# Reading a Reductase Surface: What a Small Helical Binder Needs

Begin with a phenylalanine. It lies on a helix of the target, a putative NADH-flavin reductase from Actinomycetes, and the binder's greasy side chains gather around it. The chain shown may be one domain of the full protein. Nothing here has been tested for binding: the structures and outcomes alike are computed by a structure prediction model, not measured.

Target sequence: MRIVVIGATGTTGRAVVAEARRRGDRVTAAARSAPGRPWPEGVEAQALDICDPRSVDGVLRDADAVVVTVGIGTARQPTQVYSLGIRNVLSAMQADTALRLAVISAVPAAPPEALSRGQRWIGRGLGLFFGATYTDMRRMEATLSSSPLRWTCLRPPRLVDRPARGEYRITAAPSGSTITHTDLACALLDVLDDAGSDGRFLFVAN

Starting binder, 78 residues: GDEDEEDDDEEDEEDREENAKLLKAFIKAIDKLIEKLRKKLKRAKDDGDDDEVDDLREMLEALLELREIFLEAYKQMA

A model of the two together, with the target as the first chain:
């Protein structure tokens, strides 16, 4: 497969690029600063701003799948990177409706009905710092839910900087409190080959 | 949350320092709440109020997890 990774320079994005190459996929590493970074052999780097629809159109033209790992890190200012970014990706995918999309949301962005009491409390606390992120992720999720294209949205819990466990679950309800960056990368790639995940918001954890 | 290392950190350094100070303040406030809840939990156990013990345990677990998340975010800024 030819896989485009948007947000490739982030920690999860680099893990997706490495795992896709290990699986023998052709990879385009796409991000604003992707050309200035070292990449594994066989990875094409392309400068891309997910908020620029022409930038996104050009990179998806001959792709089989796209993985979006873009985030704003610890920035707290109001943002549209998630919602505008995903609108641009979905718009570009209309040219080839066989294209597959995997994208990252978060447990706190899920509807409260999907969450335990403890998860709702943690989400309220996290919102004191990450509120702009979760607000825009919820807009992204709303945009996805109205699209008939072949998308899957993973809602991870806390990402941890630890070696991959090699064991993770993709479930309809929350199943754990942490996931490693590499295990999340594996899960993102797994759902690209699973037609049963089309049009779904799913939780993922070790 | 996913990390984003694409940003131009030099222009945002003042924002990073302000956000790091804010996370430190949140962690400190959480630590004070944890101490207060542990005292309330001890009293609830001594009083034999099993429902309040269960509620306080759930709140304490949530605060400990929140503390860990904020601590990890703080380390990413350092």
């Amino acid at each position: 497969m030819r896989i485009v990774v948007i947000g490739a320079t982030g920690t999860t994005g680099r893990a997706v690029v490495a795992e896709a190459r290990r699986r023998g996929d052709r990879v385009t590493a796409a991000a604003r600063s992707a050309p200035g970074r070292p990449w594994p052999e066989g990875v094409e780097a392309q400068a891309l701003d997910i908020c620029d629809p022409r930038s996104v159109d050009g990179v998806l033209r001959d792709a089989d799948a796209v993985v979006v790992t873009v985030g704003i890190g610890t920035a707290r200012q109001p943002t549209q990177v998630y919602s505008l970014g995903i609108r641009n990706v979905l718009s570009a995918m209309q040219a080839d409706t066989a294209l597959r999309l995997a994208v990252i949301s978060a447990v706190p962005a899920a509807p409260p009905e999907a969450l335990s009491r403890g998860q709702r409390w943690i989400g309220r606390g996290l919102g004191l710092f990450f509120g702009a992120t979760y607000t825009d992720m919820r807009r992204m999720e709303a945009t996805l839910s109205s699209s008939p294209l072949r998308w899957t949205c993973l809602r991870p819990p806390r990402l941890v900087d630890r070696p991959a466990r090699g064991e993770y679950r993709i479930t309809a309800a929350p199943s754990g409190s942490t996931i490693t960056h590499t295990d999340l990368a594996c899960a993102l790639l797994d759902v690209l080959d699973d037609a049963g995940s089309d049009g779904r918001f799913l939780f993922v954890a070790n | 949350g996913d990390e984003d290392e694409e940003d131009d950190d030099e222009e945002d350094e003042e924002d990073r320092e302000e956000n790091a100070k804010l996370l430190k303040a949140f962690i400190k406030a959480i630590d004070k709440l944890i101490e207060k809840l542990r005292k309330k939990l001890k009293r609830a156990k001594d009083d034999g109020d099993d429902d309040e013990v269960d509620d306080l345990r759930e709140m304490l677990e949530a605060l400990l997890e929140l503390r860990e998340i904020f601590l990890e975010a703080y380390k990413q800024m350092a």

That phenylalanine is the target's Phe129. In the starting model, the binder's Leu22, Leu23 and Phe26 reach it from the first helix, and Phe70 and Met77 from the second. Around it lie the target's Phe130, Leu126 and Ile122. Two target arginines, Arg117 and Arg158, pair with acids on the binder's second helix. The binder's N-terminal loop, rich in acids, runs past the target's glycine-rich loop at Gly71. Each variant below is built on the running best, and its substitutions carry forward only if it becomes the new one.

## The N-terminal loop

Does glutamate 3 to glutamine weaken the interaction between the binder and the target?

Result: No, the predicted interaction is essentially unaffected. The binder's Glu3 only grazes the target's Gly10 and Thr11, and Gln3 has no lasting contact. Removing a charge that does little work probably costs little. The running best stays as it was.

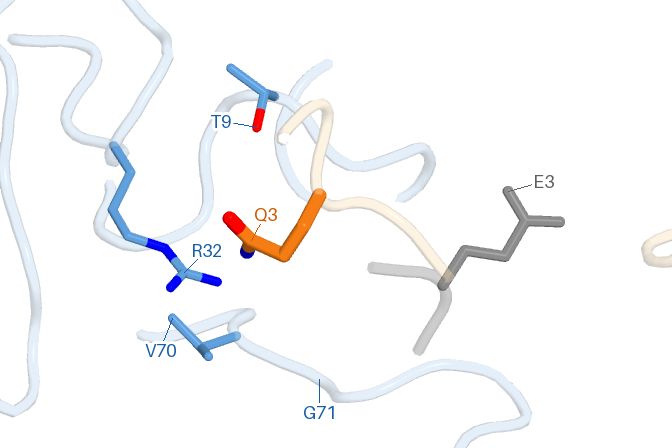
Close-up of glutamate 3 to glutamine, old side chain gray, new one orange, target residues Thr9, Arg32, Val70 and Gly71 blue, with the old binder laid onto the new pose. In every panel, a dashed line is a polar contact in that particular model; some don't hold up in repeat predictions, and the text doesn't count them.

How does binding shift, if at all, with the variant that pairs glutamate 5 to alanine, in the loop, with glutamate 61 to aspartate, on the second helix?

Result: It isn't predicted to shift. Glu5 skims the target's Thr9, Gly10 and Thr11; Ala5 skims Gly10, Thr11 and the stretch from Gly71 to Gly73. Position 61 touches nothing steadily before or after. The binder's Met59 newly rests on the target's Trp121, but the ranking doesn't register it. The running best is unchanged.

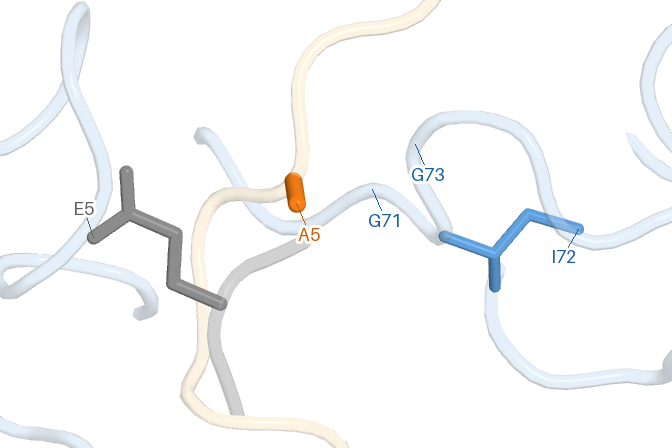
Close-up of glutamate 5 to alanine, with target residues Gly71, Ile72 and Gly73 and the old binder laid onto the new pose.

Does glutamate 6 to serine tend to improve or spoil binding to the target?

Result: It seems to do neither, by prediction. Glu6 lightly touches the target's Gly7 and Thr9, while the smaller, uncharged Ser6 lightly touches Gly71, Ile72 and Gly73. One weak set of contacts replaces another, which may be why little changes. Glu6 stays in the running best.

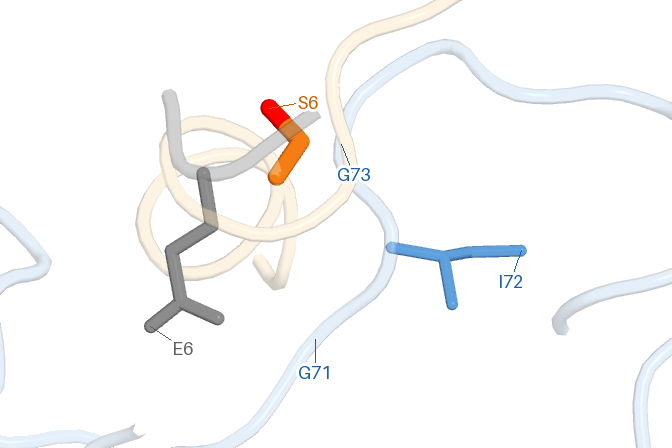
Close-up of glutamate 6 to serine, with target residues Gly71, Ile72 and Gly73 and the old binder laid onto the new pose.

Do aspartate 2 to glutamine and aspartate 4 to phenylalanine, made together, weaken the interaction?

Result: No, it is predicted to hold about level. Asp4 leaves the target's Gly71, and Phe4 settles on Phe130, one aromatic ring against another. Position 2 has only glancing contacts either way. The binder's Glu58 also gains a hydrogen bond to the backbone of the target's Gly118. These apparent gains bring no clear advantage, and the contacts don't say why. Neither substitution is kept.

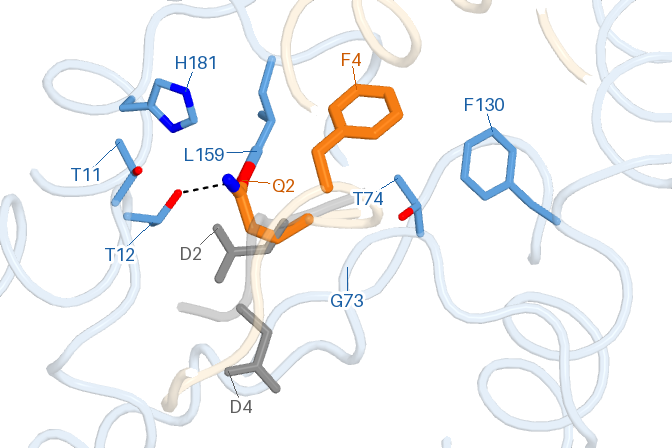
Close-up of aspartate 2 to glutamine and aspartate 4 to phenylalanine, with target residues Thr11, Thr12, Gly73, Thr74, Phe130, Leu159 and His181.

Position 3 again: how does binding shift with glutamate 3 to alanine?

Result: No shift is predicted. Glu3's faint touches on the target's Gly10 and Thr11 give way to Ala3 resting on Phe130, and Glu58 again bonds to the backbone of Gly118. A methyl group offers only a small greasy surface, so a small effect is plausible. The running best remains the starting design.

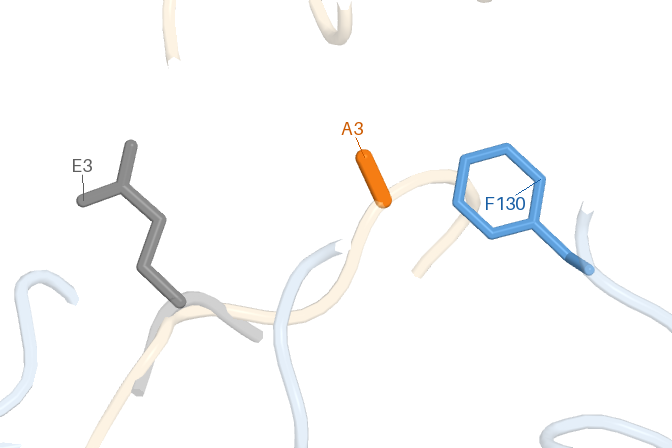
Close-up of glutamate 3 to alanine, with target residue Phe130 and the old binder laid onto the new pose.

Would aspartate 9 to tyrosine, further along the loop, improve or spoil binding?

Result: It is predicted to improve it. Asp9 has no steady partner on the target. Tyr9 lies against the target's Arg32, Val70, Ile72 and Val81, and its side chain hydrogen-bonds to Asp49 and to the backbone of Ile50. The likely reason is that tyrosine brings both a broad ring and a polar hydroxyl, where aspartate would bring a negative charge close to another. Nearby, the binder's Asp4 and Glu6 also gain contacts. Tyr9 is carried forward.

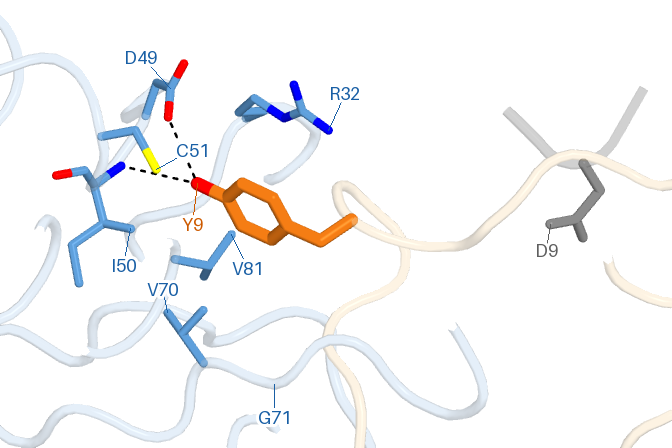
Close-up of aspartate 9 to tyrosine, with target residues Arg32, Asp49, Ile50, Cys51, Val70, Gly71 and Val81 and the old binder laid onto the new pose.

## The C-terminal tip

Does alanine 78 to glutamine, at the binder's last residue, weaken the interaction?

Result: No, the interaction is predicted to tighten. Yet neither Ala78 nor Gln78 has a steady contact with the target, and the one listed change elsewhere is a loss, Glu6 coming away from the target's Gly7. The contacts don't explain this gain. Gln78 joins Tyr9 in the running best.

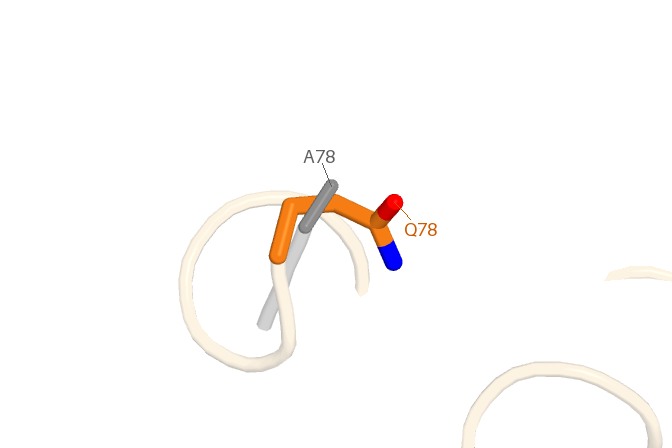
Close-up of alanine 78 to glutamine, with no target residue close enough to be drawn.

## The first helix over Phe129

How does binding shift when leucine 22 to valine and leucine 23 to aspartate are made together?

Result: It is predicted to shift downward, by a large margin. Both leucines rest on the target's Phe129 beforehand; afterward the model can't place either new side chain with confidence. Valine is a smaller greasy group and aspartate a charged one, so the pair probably strips away much of the cover over that ring. The variant can't say which substitution does more harm. Both leucines stay.

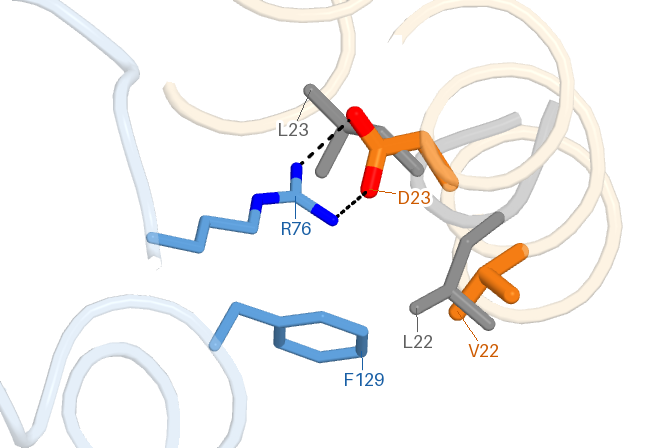
Close-up of leucine 22 to valine and leucine 23 to aspartate, with target residues Arg76 and Phe129.

## The second helix, and the loop once more

Does methionine 59 to tyrosine improve or spoil binding?

Result: Neither, as far as the prediction shows. Met59 lies on the target's Trp121, and so does Tyr59. Both side chains offer a sizeable nonpolar surface to the indole ring, which may be why they rank alike. Met59 stays in the running best.

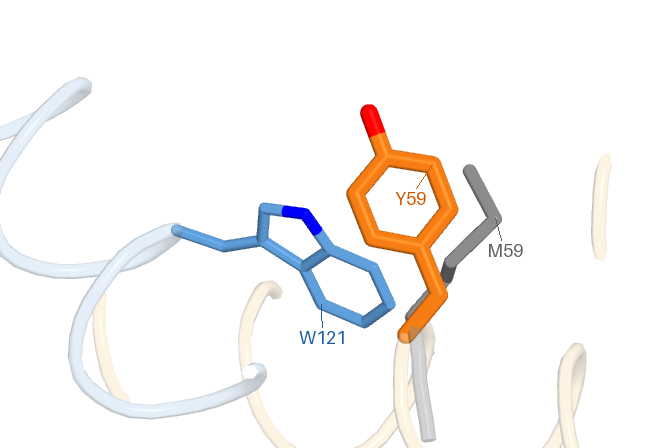
Close-up of methionine 59 to tyrosine, with target residue Trp121.

Does aspartate 4 to tyrosine, back in the loop, weaken the interaction?

Result: No, the predicted interaction is essentially the same. In this running best, Asp4 has no steady contact with the target, and Tyr4 finds none either. An aromatic ring can add little at the interface if it has nothing to lie against. Asp4 is retained.

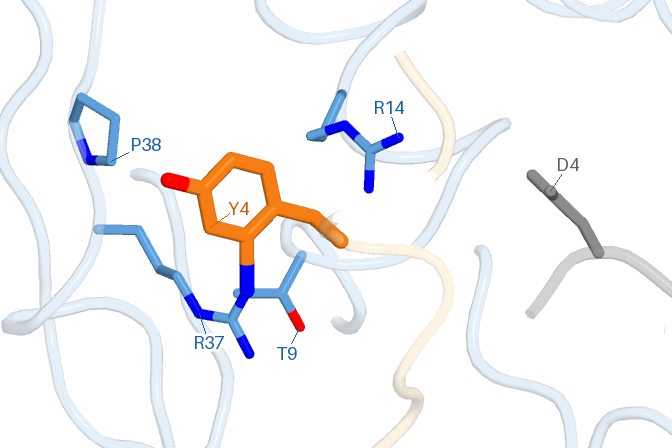
Close-up of aspartate 4 to tyrosine, with target residues Thr9, Arg14, Arg37 and Pro38 and the old binder laid onto the new pose.

How does binding shift when glutamate 6 to serine returns, now alongside glutamate 72 to aspartate on the second helix?

Result: It is predicted to shift upward. Ser6 rests on the target's Ile72, where Glu6 had only brushed Thr9 and Gly71. Asp72 forms a salt bridge with the target's Arg158, which Glu72 did not reach, and the binder's Glu68 gains one to the same arginine. Added opposite charge around Arg158 may help, but the two substitutions arrive together and the credit can't be divided. Ser6 and Asp72 both carry forward, with Tyr9 and Gln78.

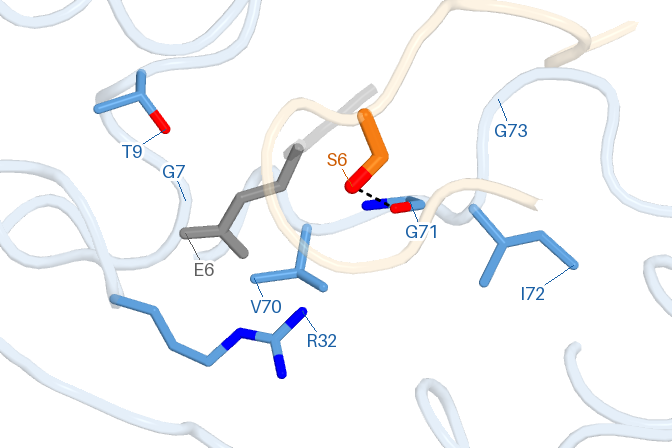
Close-up of glutamate 6 to serine, with target residues Gly7, Thr9, Arg32, Val70, Gly71, Ile72 and Gly73.

Would methionine 59 to tyrosine combined with glutamate 68 to aspartate improve or spoil binding?

Result: The prediction favors neither. Tyr59 keeps to the target's Trp121 as Met59 does, and Asp68 keeps both the salt bridge and the close packing that Glu68 has with Arg158. Charge and contacts are conserved, which fits the level result. The running best keeps Met59 and Glu68.

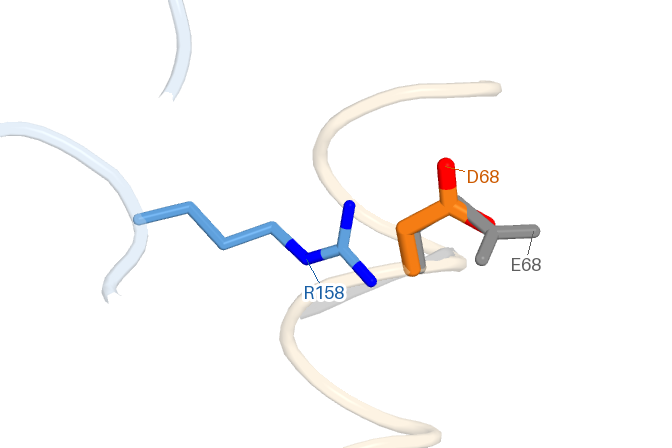
Close-up of glutamate 68 to aspartate, with target residue Arg158.

Does aspartate 7 to proline, together with methionine 59 to tyrosine, weaken the interaction?

Result: No, it is predicted to stay about level. Asp7 gives up its hydrogen bond to the target's Thr9, and Pro7, with no polar side-chain group, merely grazes Arg32. Tyr59 adds a hydrogen bond to Trp121 while still lying on it. Meanwhile Tyr9 loses its contacts with Val70 and the backbone of Ile50, and the binder's Asp8 comes near the like-charged Asp49. Gains and losses may offset each other. Neither substitution is kept.

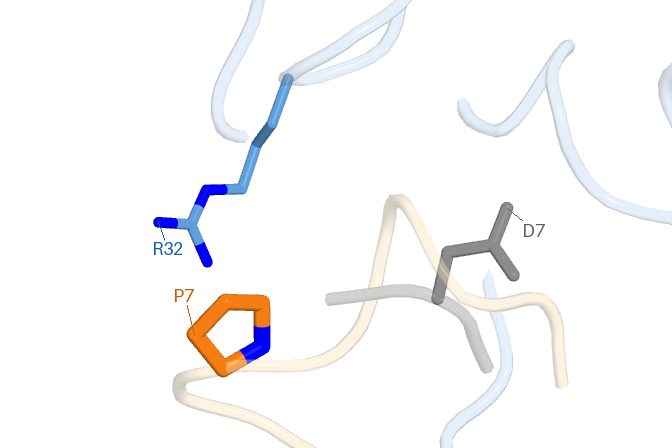
Close-up of aspartate 7 to proline, with target residue Arg32 and the old binder laid onto the new pose.

## Between the aromatic patch and the arginines

How does binding shift with leucine 23 to methionine?

Result: No shift is predicted. Leu23 rests on the target's Phe129; Met23 rests on both Phe129 and Phe130. The binder's Glu11 and Asn19 gain contacts with Thr74, while its Ala62 leaves Trp121. One greasy side chain replacing another is a reasonable explanation for the tie. Leu23 stays.

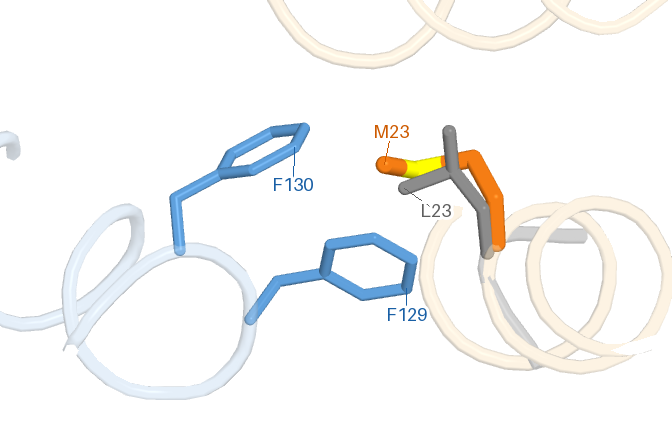
Close-up of leucine 23 to methionine, with target residues Phe129 and Phe130.

Do aspartate 55 to tryptophan and glutamate 68 to lysine, made together, improve or spoil binding?

Result: They seem to do neither, in the model's view. Asp55 gives up its salt bridge with the target's Arg117, and Trp55 lies on Trp121 instead. Lys68 puts a positive charge beside Arg158, yet the binder's Glu65 now forms a salt bridge with that arginine. This replacement may cushion the loss. The running best is unchanged.

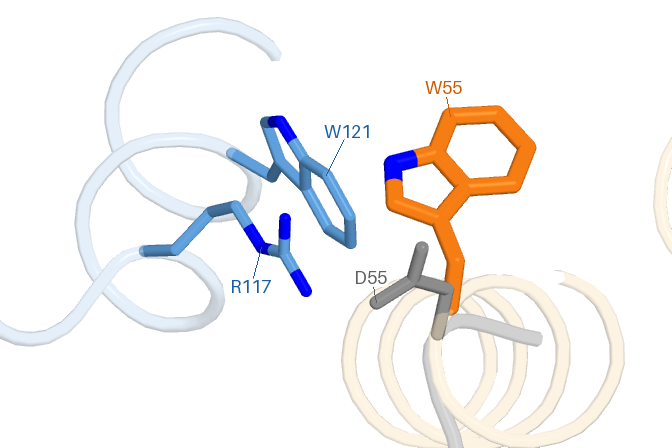
Close-up of aspartate 55 to tryptophan, with target residues Arg117 and Trp121.

Does pairing glutamate 65 to valine with leucine 66 to glutamine weaken the interaction?

Result: No, the predicted interaction is essentially unaffected. Val65 stays on the target's Ile122, as Glu65 does. Gln66 still lies on Gly125 and Leu126, adds Ile122, and hydrogen-bonds to the backbone of Trp121. Other contacts come and go: Asn19 and Leu22 gain some, while Ala62, Ala73 and Gln76 lose some. Keeping the local packing may be enough to hold the ranking level. Glu65 and Leu66 remain.

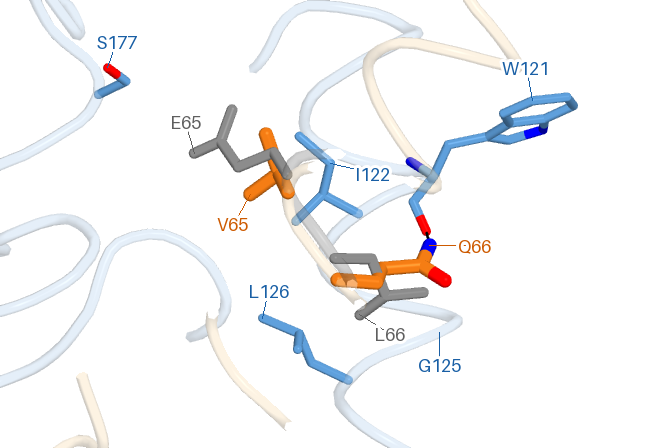
Close-up of leucine 66 to glutamine and glutamate 65 to valine, with target residues Trp121, Ile122, Gly125, Leu126 and Ser177.

How does binding shift with aspartate 7 to glutamate?

Result: It isn't predicted to shift. Asp7's hydrogen bond to the target's Thr9 is exchanged for a salt bridge between Glu7 and Arg37. The acid is kept and only its partner changes, so a level result is plausible. Asp7 stays.

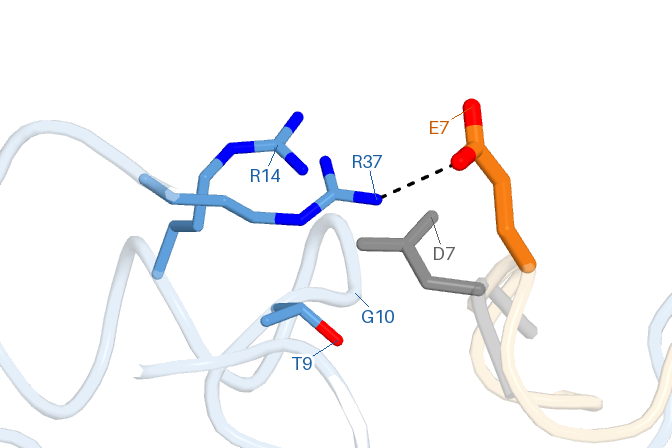
Close-up of aspartate 7 to glutamate, with target residues Thr9, Gly10, Arg14 and Arg37.

Would asparagine 19 to glutamine, on the first helix, with alanine 62 to tyrosine, on the second, improve or spoil binding?

Result: Together they are predicted to spoil it, by a large margin. The new side chains keep their neighbors: Gln19 lies on the target's Arg76 and Phe129, and Tyr62 on Gly118, Trp121 and Ile122, just as Ala62 does. The losses fall elsewhere. Asp55 drops its salt bridge with Arg117, Glu58 comes off the same arginine, and Tyr9 loses the backbone of Ile50. Tyrosine's bulk in alanine's place may disturb the fit, though no variant separates the two substitutions. Asn19 and Ala62 stay.

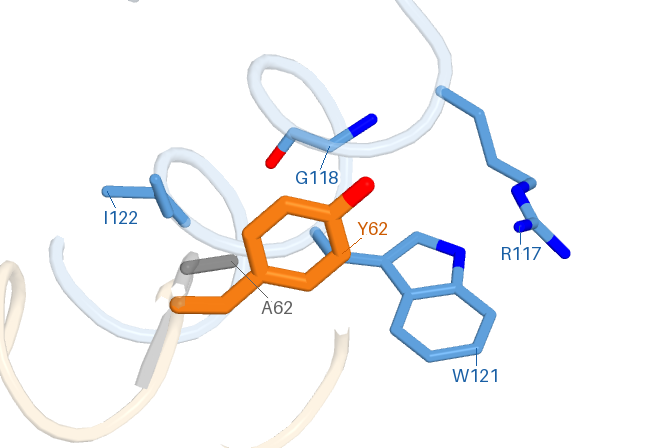
Close-up of alanine 62 to tyrosine, with target residues Arg117, Gly118, Trp121 and Ile122.

## The design that stands

The overall best carries serine 6, tyrosine 9, aspartate 72 and glutamine 78, and is predicted to be far better than the starting design.

Final binder: GDEDESDDYEEDEEDREENAKLLKAFIKAIDKLIEKLRKKLKRAKDDGDDDEVDDLREMLEALLELREIFLDAYKQMQ

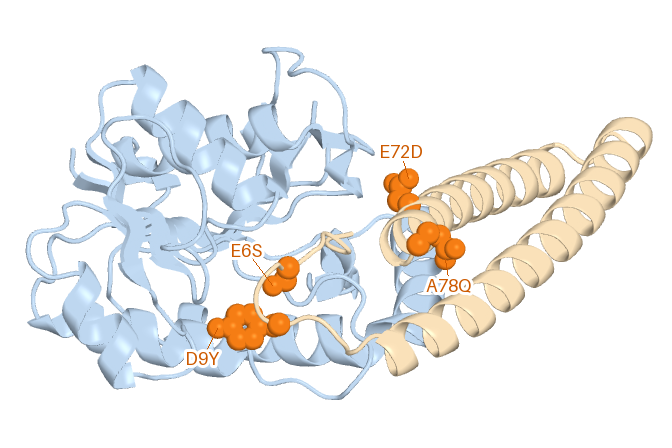
The whole final complex, target pale blue and binder pale orange, with the side chains that differ from the start as orange spheres.

## What this target wants from a binder

For the target's Phe129, the predictions favor greasy side chains at binder positions 22 and 23. Methionine serves as well as leucine at 23, but valine 22 with aspartate 23 is a pair to avoid. Phe26, Phe70 and Met77 complete the cover in the final model.

At position 9, the predictions favor tyrosine, whose ring and hydroxyl both find partners around Asp49. This is the clearest single lesson, because the substitution was made alone.

Arg117 and Arg158 suit acids on the second helix. Asp72 comes with a gain, though shared with Ser6, which made no difference alone in the starting design. No single acid looks indispensable: the pair that removed those at 55 and 68 cost nothing visible, perhaps because Glu65 stepped in.

Trp121 accepts methionine or tyrosine at position 59. Beside it, the predictions favor keeping the small Ala62 together with Asn19, since changing both is costly, though which one matters is unresolved.

Positions 2 to 5 and 7 tolerate the changes tried, so new contacts there promise little. Gln78 is favored for reasons the contacts don't reveal.